# Reading an antibody interface with a NifU domain, side chain by side chain

The target is the NIF system FeS cluster assembly NifU C-terminal domain-containing protein from Silvanigrellales.

Target sequence, whose residues carry no prefix: MQNLEQYNAIKGFIDEKISPGVMAHGGEVNVISLENNILTLELSGSCGSCSIQAYTSESISNYILEEFPELDDVIVTDQ

Starting antibody Fv, numbered sequentially along its heavy (H:) and light (L:) chains: VH: QVQLVQSGAEVKKPGSSVKVSCKASGGRLTIFFIHWVRQAPGQGLEWIGRIDMYEGDTNYNQKFKGRATITADKSTSTAYMELSSLRSEDTAVYYCARQPDPVADLFDYWGQGTLVTVSS VL: QIQLTQSPSSLSASVGDRVTITCSASSSVSFIYWYQQKPGKAPKAWIYYTSNLSSGVPSRFSGSGSGTDYTLTISSLQPEDFATYYCQQTYSDPWTFGGGTKVEIK

Here is the predicted structure of the unmutated complex.
């Protein structure tokens, strides 16, 4: 119950504030999981190049943690 | 709680320079951009440029290149915009605005504005 | 640079009216942002990425469009909606704004 409401809020924020910009730059953001107060995301596409992906991943993680300070961590992966 | 607080109003003479500050506080971001936008009395909004608060890189509207200089002090999370060779048409409210992410092309917070009046 | 033309530049409307503001870009953009500004105040983020309402924006506001043509609509105008609305593009540098649409009470 609490995790579903929290998940929906986080997904909504990502869809509103993050995904459109990532897509405009040739990438894609997908929510993989929210378990034990840790959010796991996948960032792929053009935004996924080595140095750009690391910079963007840190920035996105901090932006989400700013909005959802109750999260323990945000992990960004690539497939 | 994120706030952008700008320095106070200034009255300047033609030919001089002005430097406006913008302090970002209350946020978690270490990688973000500060943009500068101005608004002349009764007029619309005009983008001056931006600075990457982490890397220090800048980009300018070509209209202001050569007169505007945007800098940052990362240790205090403060951006500065200096405009030189002031003219009466530079009279405007100067705003700073935060872009929260390199790929989130939006302004989520604005400073309160700084009125710069250029008169002889 | 990409020019944004807003129409109308001003309008006078009654509480309860449906209001539509247009923003036309000189070349195709991916999305438009909208800001609300009241006299003496900084602009406020109103609509992101064409259609996404910023937190706290009433559901009577909506945004739509694609390519070069974008709109902001207020389905039933309220007294607190009297302000100037600006569109913005971020597709290319320099970032540019429309000229604004002032919405006044009749």
């Amino acid at each position: 119950m609490q995790n579903l409401e929290q998940y929906n809020a986080i997904k909504g924020f990502i869809d509103e504030k993050i995904s459109p910009g990532v897509m405009a730059h040739g990438g894609e953001v997908n929510v993989i999981s929210l378990e034990n107060n840790i959010l796991t995301l996948e960032l792929s596409g053009s935004c996924g190049s080595c140095s750009i992906q690391a910079y963007t991943s840190e920035s996105i993680s901090n932006y989400i943690l700013e909005e959802f300070p109750e999260l323990d961590d945000v992990i960004v992966t690539d497939q | 709680q994120v706030q952008l607080v700008q320095s106070g109003a200034e009255v300047k003479k033609p030919g001089s320079s002005v430097k406006v500050s913008c302090k970002a506080s209350g946020g978690r971001l270490t990688i973000f951009f500060i943009h500068w936008v101005r608004q002349a009395p009764g007029q619309g909004l005009e983008w001056i440029g931006r600075i990457d608060m982490y890397e220090g890189d800048t980009n300018y509207n070509q209209k202001f290149k050569g007169r505007a200089t945007i800098t940052a002090d990362k240790s205090t999370s403060t951006a500065y915009m200096e405009l030189s060779s002031l003219r009466s048409e530079d009279t405007a409210v100067y705003y700073c605005a935060r872009q929260p992410d390199p790929v989130a092309d939006l302004f989520d917070y604005w400073g309160q504005g700084t009125l710069v009046t250029v008169s002889s | 640079q990409i020019q944004l033309t807003q129409s109308p530049s001003s309008l006078s409307a009654s509480v309860g009216d449906r209001v539509t503001i247009t923003c036309s870009a000189s070349s195709s953009v991916s999305f438009i942002y909208w800001y609300q500004q009241k006299p003496g105040k900084a602009p406020k983020a109103w609509i992101y990425y064409t259609s996404n309402l910023s937190s706290g924006v009433p559901s009577r506001f909506s945004g739509s469009g694609s390519g070069t043509d974008y709109t902001l609509t207020i389905s039933s105008l309220q007294p607190e909606d009297f302000a100037t609305y600006y569109c913005q593009q971020t597709y290319s540098d320099p970032w540019t704004f429309g000229g604004g649409t002032k919405v006044e009470i009749k």

Every structure and binding outcome here is predicted, not measured.

## Around target K17, Y55 and E66

The first step pairs H:D108->R with L:Y48->F, and this binder is predicted to fall far short of the starting design. H:D108 sat near the like-charged target E66, so arginine looks attractive, while framework residue L:Y48 rested against target K17. The variant cannot be placed reliably on the target, leaving the cause unclear.

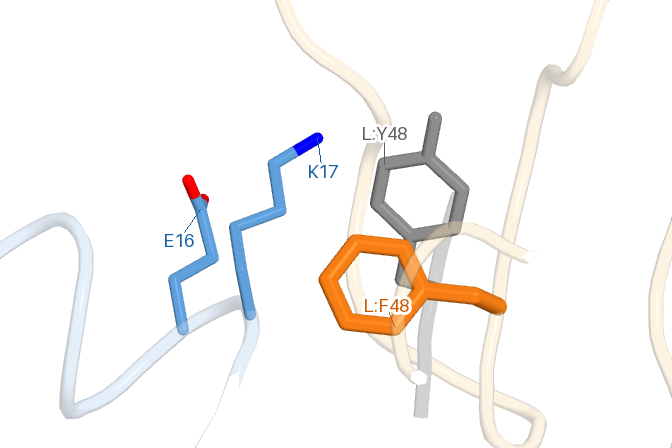
L:Y48->F beside target E16 and K17, with the old side chain gray, the new one orange and target residues blue. Each close-up shows one of several predicted models, with close polar atoms joined by dashes; only those that persist from model to model count as bonds in the text.

The next variant carries H:D105->T and L:Y49->L, and is modelled as a much weaker binder. H:D105 only grazed target H25, but L:Y49 in CDR-L2 covered K17, P20 and G21. Losing that broad ring is a plausible cause, though no dependable structure supports the idea.

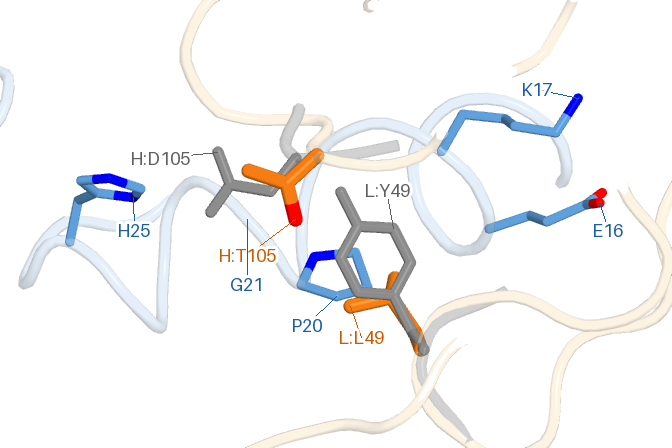
L:Y49->L and H:D105->T, laid onto the earlier pose, with target E16, K17, P20, G21 and H25.

With H:E55->M and H:L106->F, recognition of the target is expected to improve greatly. Methionine lies against target Y55 as glutamate did, and phenylalanine, like leucine, only brushes K17 and Y63. L:F31 gains contact with target P20. Shedding a charge beside a ring may help, but these modest shifts hardly explain so large a gain. Both substitutions carry forward.

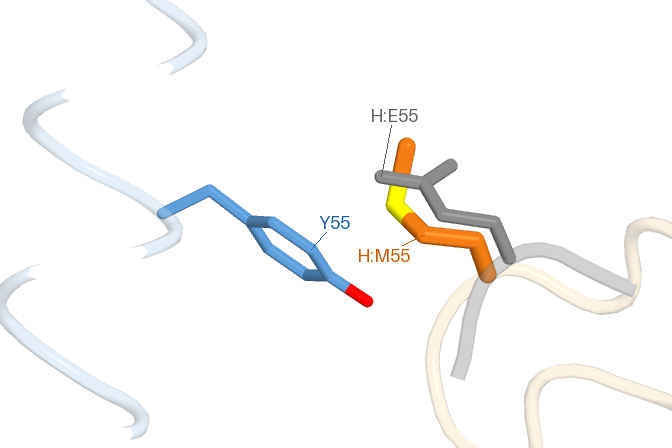
H:E55->M beside target Y55.

In the variant with H:L29->F and H:D105->R, computed binding is weaker than in the best design so far. Leucine in CDR-H1 nestled among target N62, Y63 and E66, whereas the bulkier ring just reaches E66, suggesting a poor fit. H:R105 stays at the fringe of target H25, and H:V103 loses its contact there.

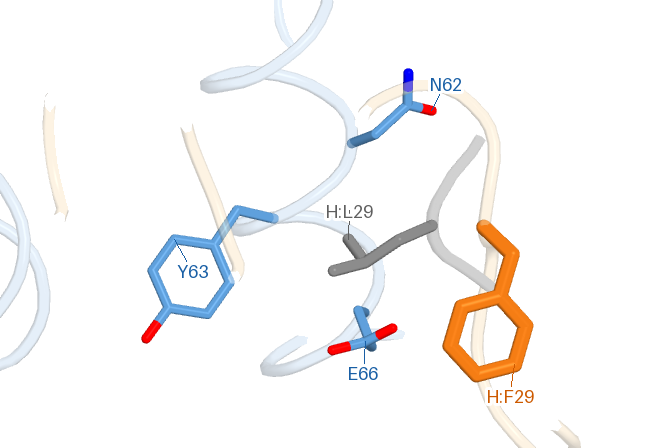
H:L29->F with target N62, Y63 and E66.

Given H:M55->N and L:L53->D, the binder's predicted hold tightens. Asparagine largely withdraws from target Y55, and the new aspartate skims E16, where leucine had no lasting contact. Although L:F31 leaves target P20, H:V103 now meets I60 and H:F106 settles against K17 and Y63. Better seating of CDR-H3 may be the benefit, and both substitutions are kept.

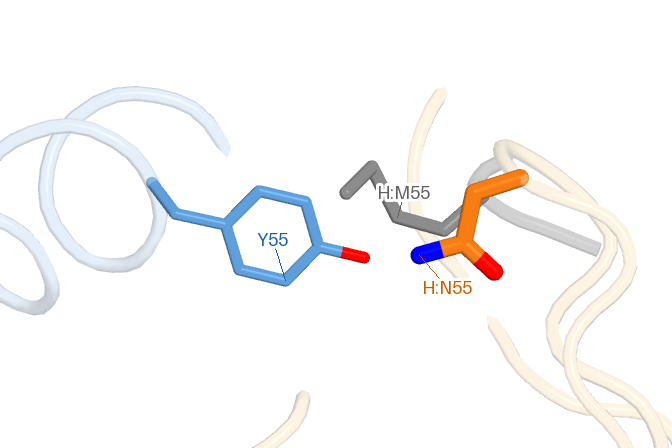
H:M55->N beside target Y55.

For H:I31->L with L:Y49->T, predicted affinity is sharply down. Leucine retains isoleucine's contacts with target Y55, E58 and S59. Threonine, however, gives up the tyrosine's spread over E16, K17, P20 and G21 and its hydrogen bond to the K17 backbone. Hydrogen bonds from H:T30 and L:N52 also vanish. Suspicion again falls on the missing ring, though it is not changed alone.

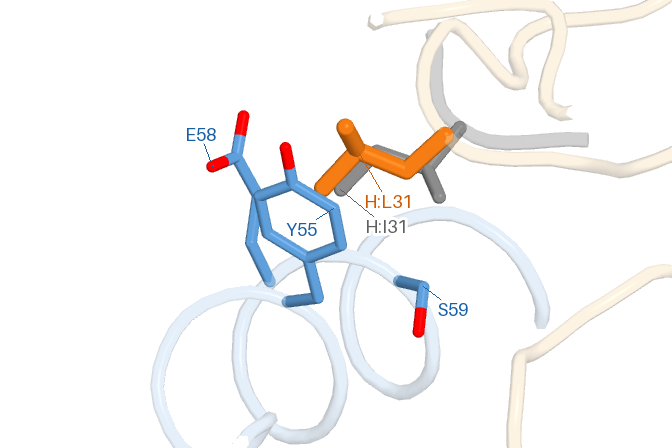
H:I31->L with target Y55, E58 and S59.

## The heavy chain along the target's helical face

The binder with H:P102->N and H:V103->A is predicted to trail the best design so far by a wide margin. Asparagine keeps proline's contact with target Y55 and adds hydrogen bonds to T56 and S59. Alanine reaches only V22, where valine also met G21, H25 and I60. The new bonds apparently cannot repay lost packing or loop rigidity.

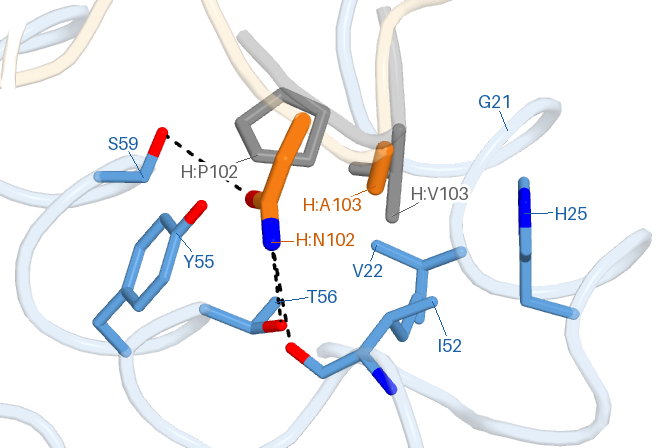
H:P102->N and H:V103->A with target G21, V22, H25, Y55, T56 and S59.

The H:D52->V variant comes out as a weaker binder in the predictions. This CDR-H2 aspartate hydrogen-bonded to target Y55, which valine's side chain cannot do, and no steady contact replaces that bond. H:V103 also slips off target I60, and H:F106 off Y63.

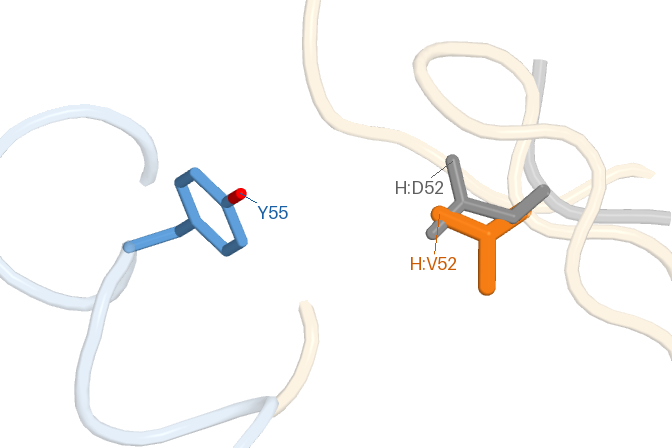
H:D52->V beside target Y55.

Should H:R98->L be made, recognition is expected to deteriorate severely. Arginine at the base of CDR-H3 formed a salt bridge with target E66. Leucine has no charge to offer, and no convincing bound arrangement emerges.

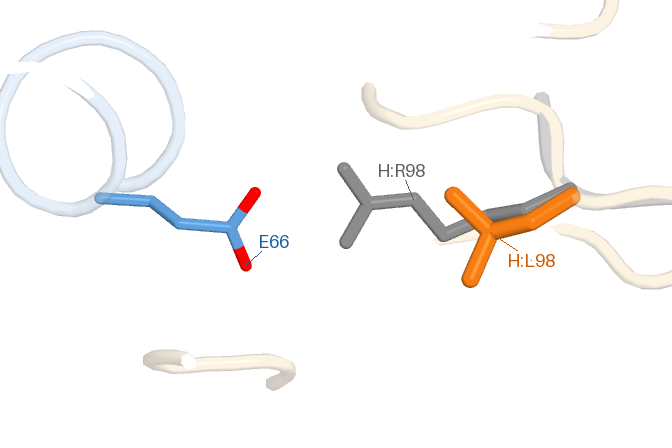
H:R98->L, laid onto the earlier pose, with target E66.

With H:N55->Y and H:P102->V, the modelled association is weaker than in the best design so far. Tyrosine makes fuller contact with target Y55 than asparagine did, but valine abandons proline's place against that ring and only grazes H25. H:Y54 loses target Y55 too, perhaps because proline helped hold the loops in shape.

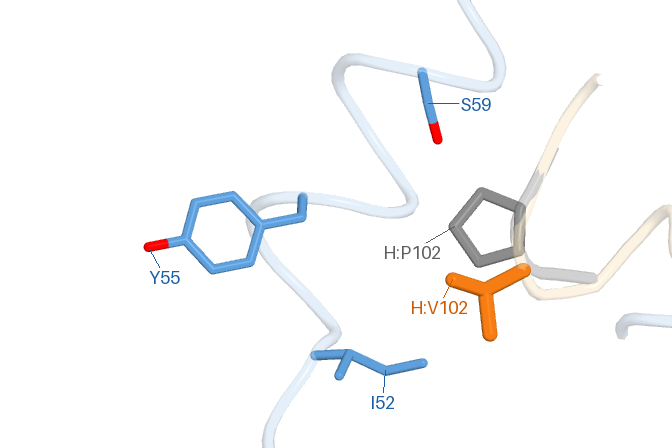
H:P102->V with target I52, Y55 and S59.

Once H:R98->N is present, the predicted grip loosens dramatically, again without a trustworthy complex. Asparagine is polar but short and neutral. Together with the leucine result, this suggests that target E66 calls for arginine's charge and reach.

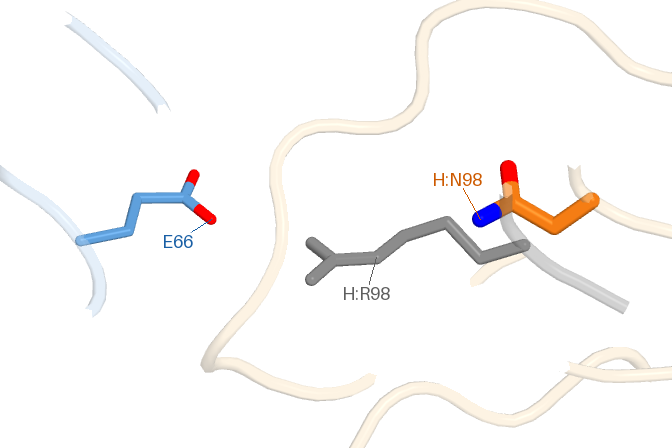
H:R98->N with target E66.

Combining H:R28->M with H:D52->I sends computed affinity far down. H:R28 lay against target E66 and P69, with a backbone hydrogen bond to E66, and methionine keeps none of this. Isoleucine touches target Y55 without aspartate's hydrogen bond. The whole binder sits differently, so blame is hard to divide.

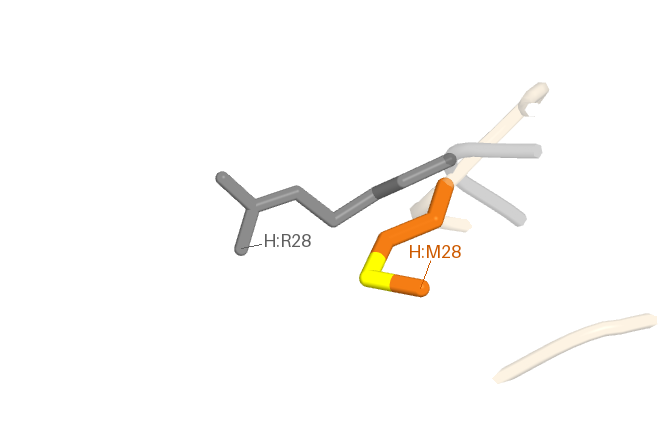
H:R28->M, with the old binder laid onto the new pose and no target residue near enough to draw.

## The CDR-H3 tip and its neighbours

The binder with H:D101->T is predicted to outbind the best design so far. Aspartate hydrogen-bonded to target S59 and the I60 backbone, while threonine rests against S59 and Y63. H:V103 trades target G21 for T56, H:D105 gains a hydrogen bond to H25, and L:F31 regains P20, although H:F106 leaves Y63. A small neutral side chain seems to suit this uncharged patch, and it carries forward.

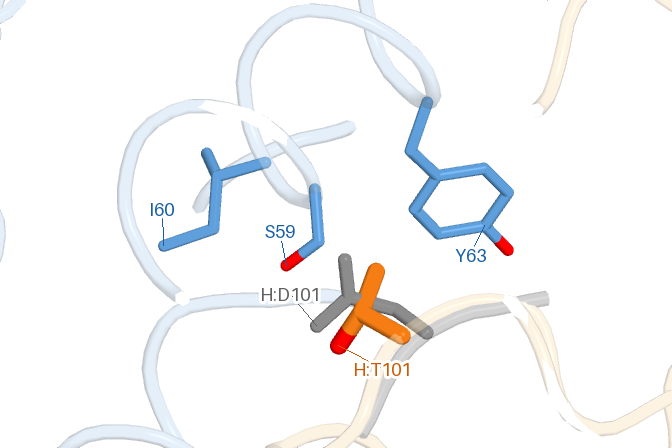
H:D101->T with target S59, I60 and Y63.

Built on that design, the variant with H:I31->W and H:V103->S is the weaker predicted binder. Tryptophan keeps target Y55 but loses E58 and S59, while serine keeps V22 and H25 but loses T56 and I60. Either departure from a branched hydrophobic side chain could be responsible.

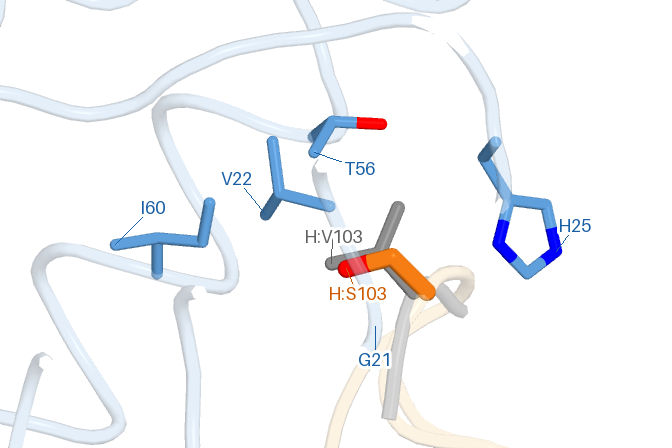
H:V103->S with target G21, V22, H25, T56 and I60.

If H:V103->R is made alone, recognition is expected to decline. Arginine also retains target V22 and H25 while losing T56 and I60. With alanine and serine in mind, the site appears to prefer valine's compact nonpolar shape.

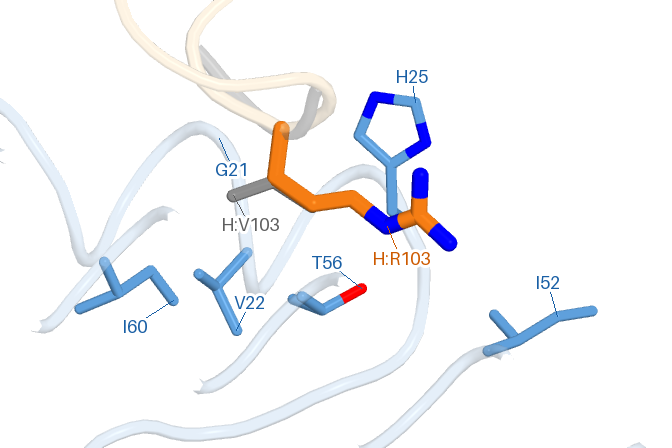
H:V103->R with target G21, V22, H25, I52, T56 and I60.

In the H:A104->W variant, modelled binding is far weaker than in the best design so far. Alanine scarcely reached target K17, and tryptophan presses against both K17 and Y63. Its bulk probably displaces its neighbours: H:V103 loses target T56, H:D105 its bond to H25, and L:Y49 its contact with E16.

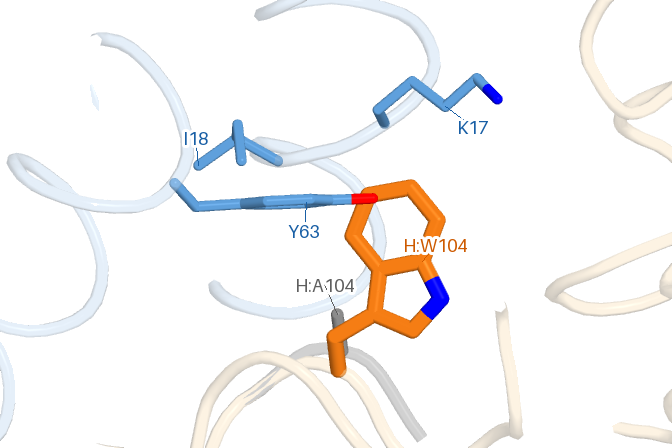
H:A104->W with target K17, I18 and Y63.

With H:N55->Y on its own, the predicted hold stays about the same. Tyrosine leans on target Y55, which asparagine only brushed, but brings no clear benefit and is not kept. This points to H:P102->V as the likely liability in the earlier pair, although the background differs.

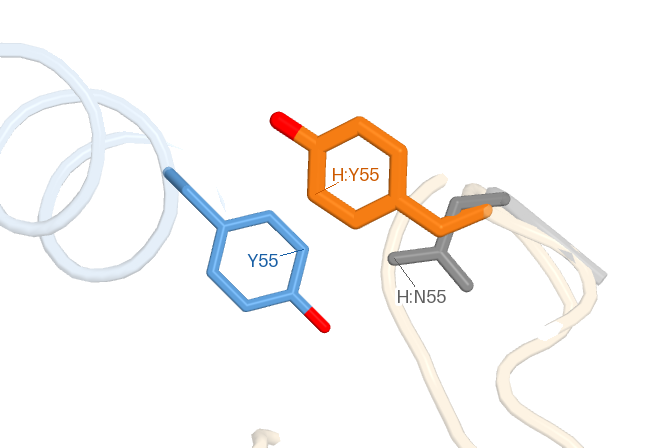
H:N55->Y beside target Y55.

For H:D105->Y with L:Y48->R, computed affinity drops steeply. The new tyrosine swaps aspartate's hydrogen bond to target H25 for one to T56 and lies against G21 and H25. Arginine loses the contact L:Y48 made with target K17, possibly through charge repulsion. The binder also shifts position, so neither substitution can be singled out.

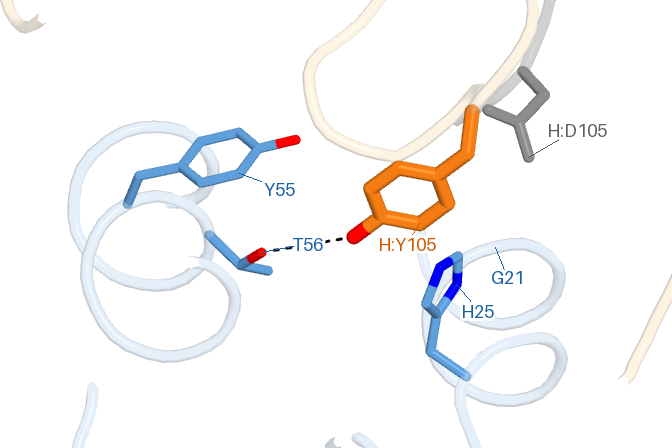
H:D105->Y with target G21, H25, Y55 and T56.

## The whole interface

The best design overall carries H:E55->N, H:D101->T, H:L106->F and L:L53->D. It is predicted to bind far better than the start, with a confidently modelled interface.

Its sequence: VH: QVQLVQSGAEVKKPGSSVKVSCKASGGRLTIFFIHWVRQAPGQGLEWIGRIDMYNGDTNYNQKFKGRATITADKSTSTAYMELSSLRSEDTAVYYCARQPTPVADFFDYWGQGTLVTVSS VL: QIQLTQSPSSLSASVGDRVTITCSASSSVSFIYWYQQKPGKAPKAWIYYTSNDSSGVPSRFSGSGSGTDYTLTISSLQPEDFATYYCQQTYSDPWTFGGGTKVEIK

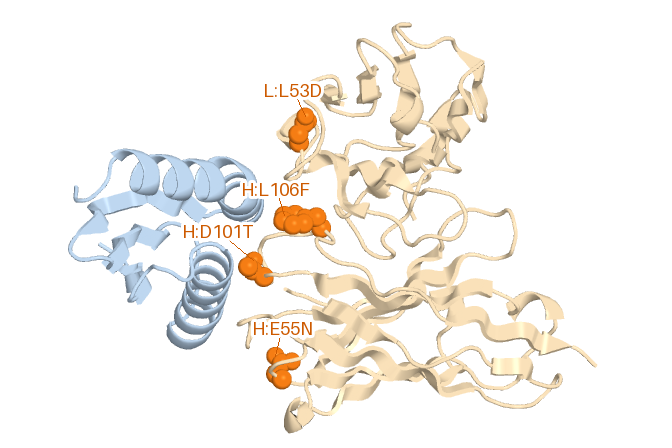
The final complex, with the target pale blue, the binder pale orange and side chains that differ from the start as orange spheres.

Along the target's Y55 to E66 face, the predictions favor a long positive side chain at H:R98 for E66, a hydrogen-bonding H:D52 for Y55, and a small neutral H:T101 against S59 and Y63. At the loop tip they favor compact, hydrophobic H:V103 among target V22, H25, T56 and I60, with little H:A104 beside it.

Paired substitutions give more tentative support to aliphatic H:L29 and H:I31, rigid H:P102, the hydrogen bond from H:D105 to target H25, and the tyrosines L:Y48 and L:Y49 around target K17. H:55 accepts asparagine or tyrosine about equally. The predictions argue against removing the salt bridge, stripping the light chain's aromatic cover, or crowding the CDR-H3 tip, where a new contact can cost several existing ones.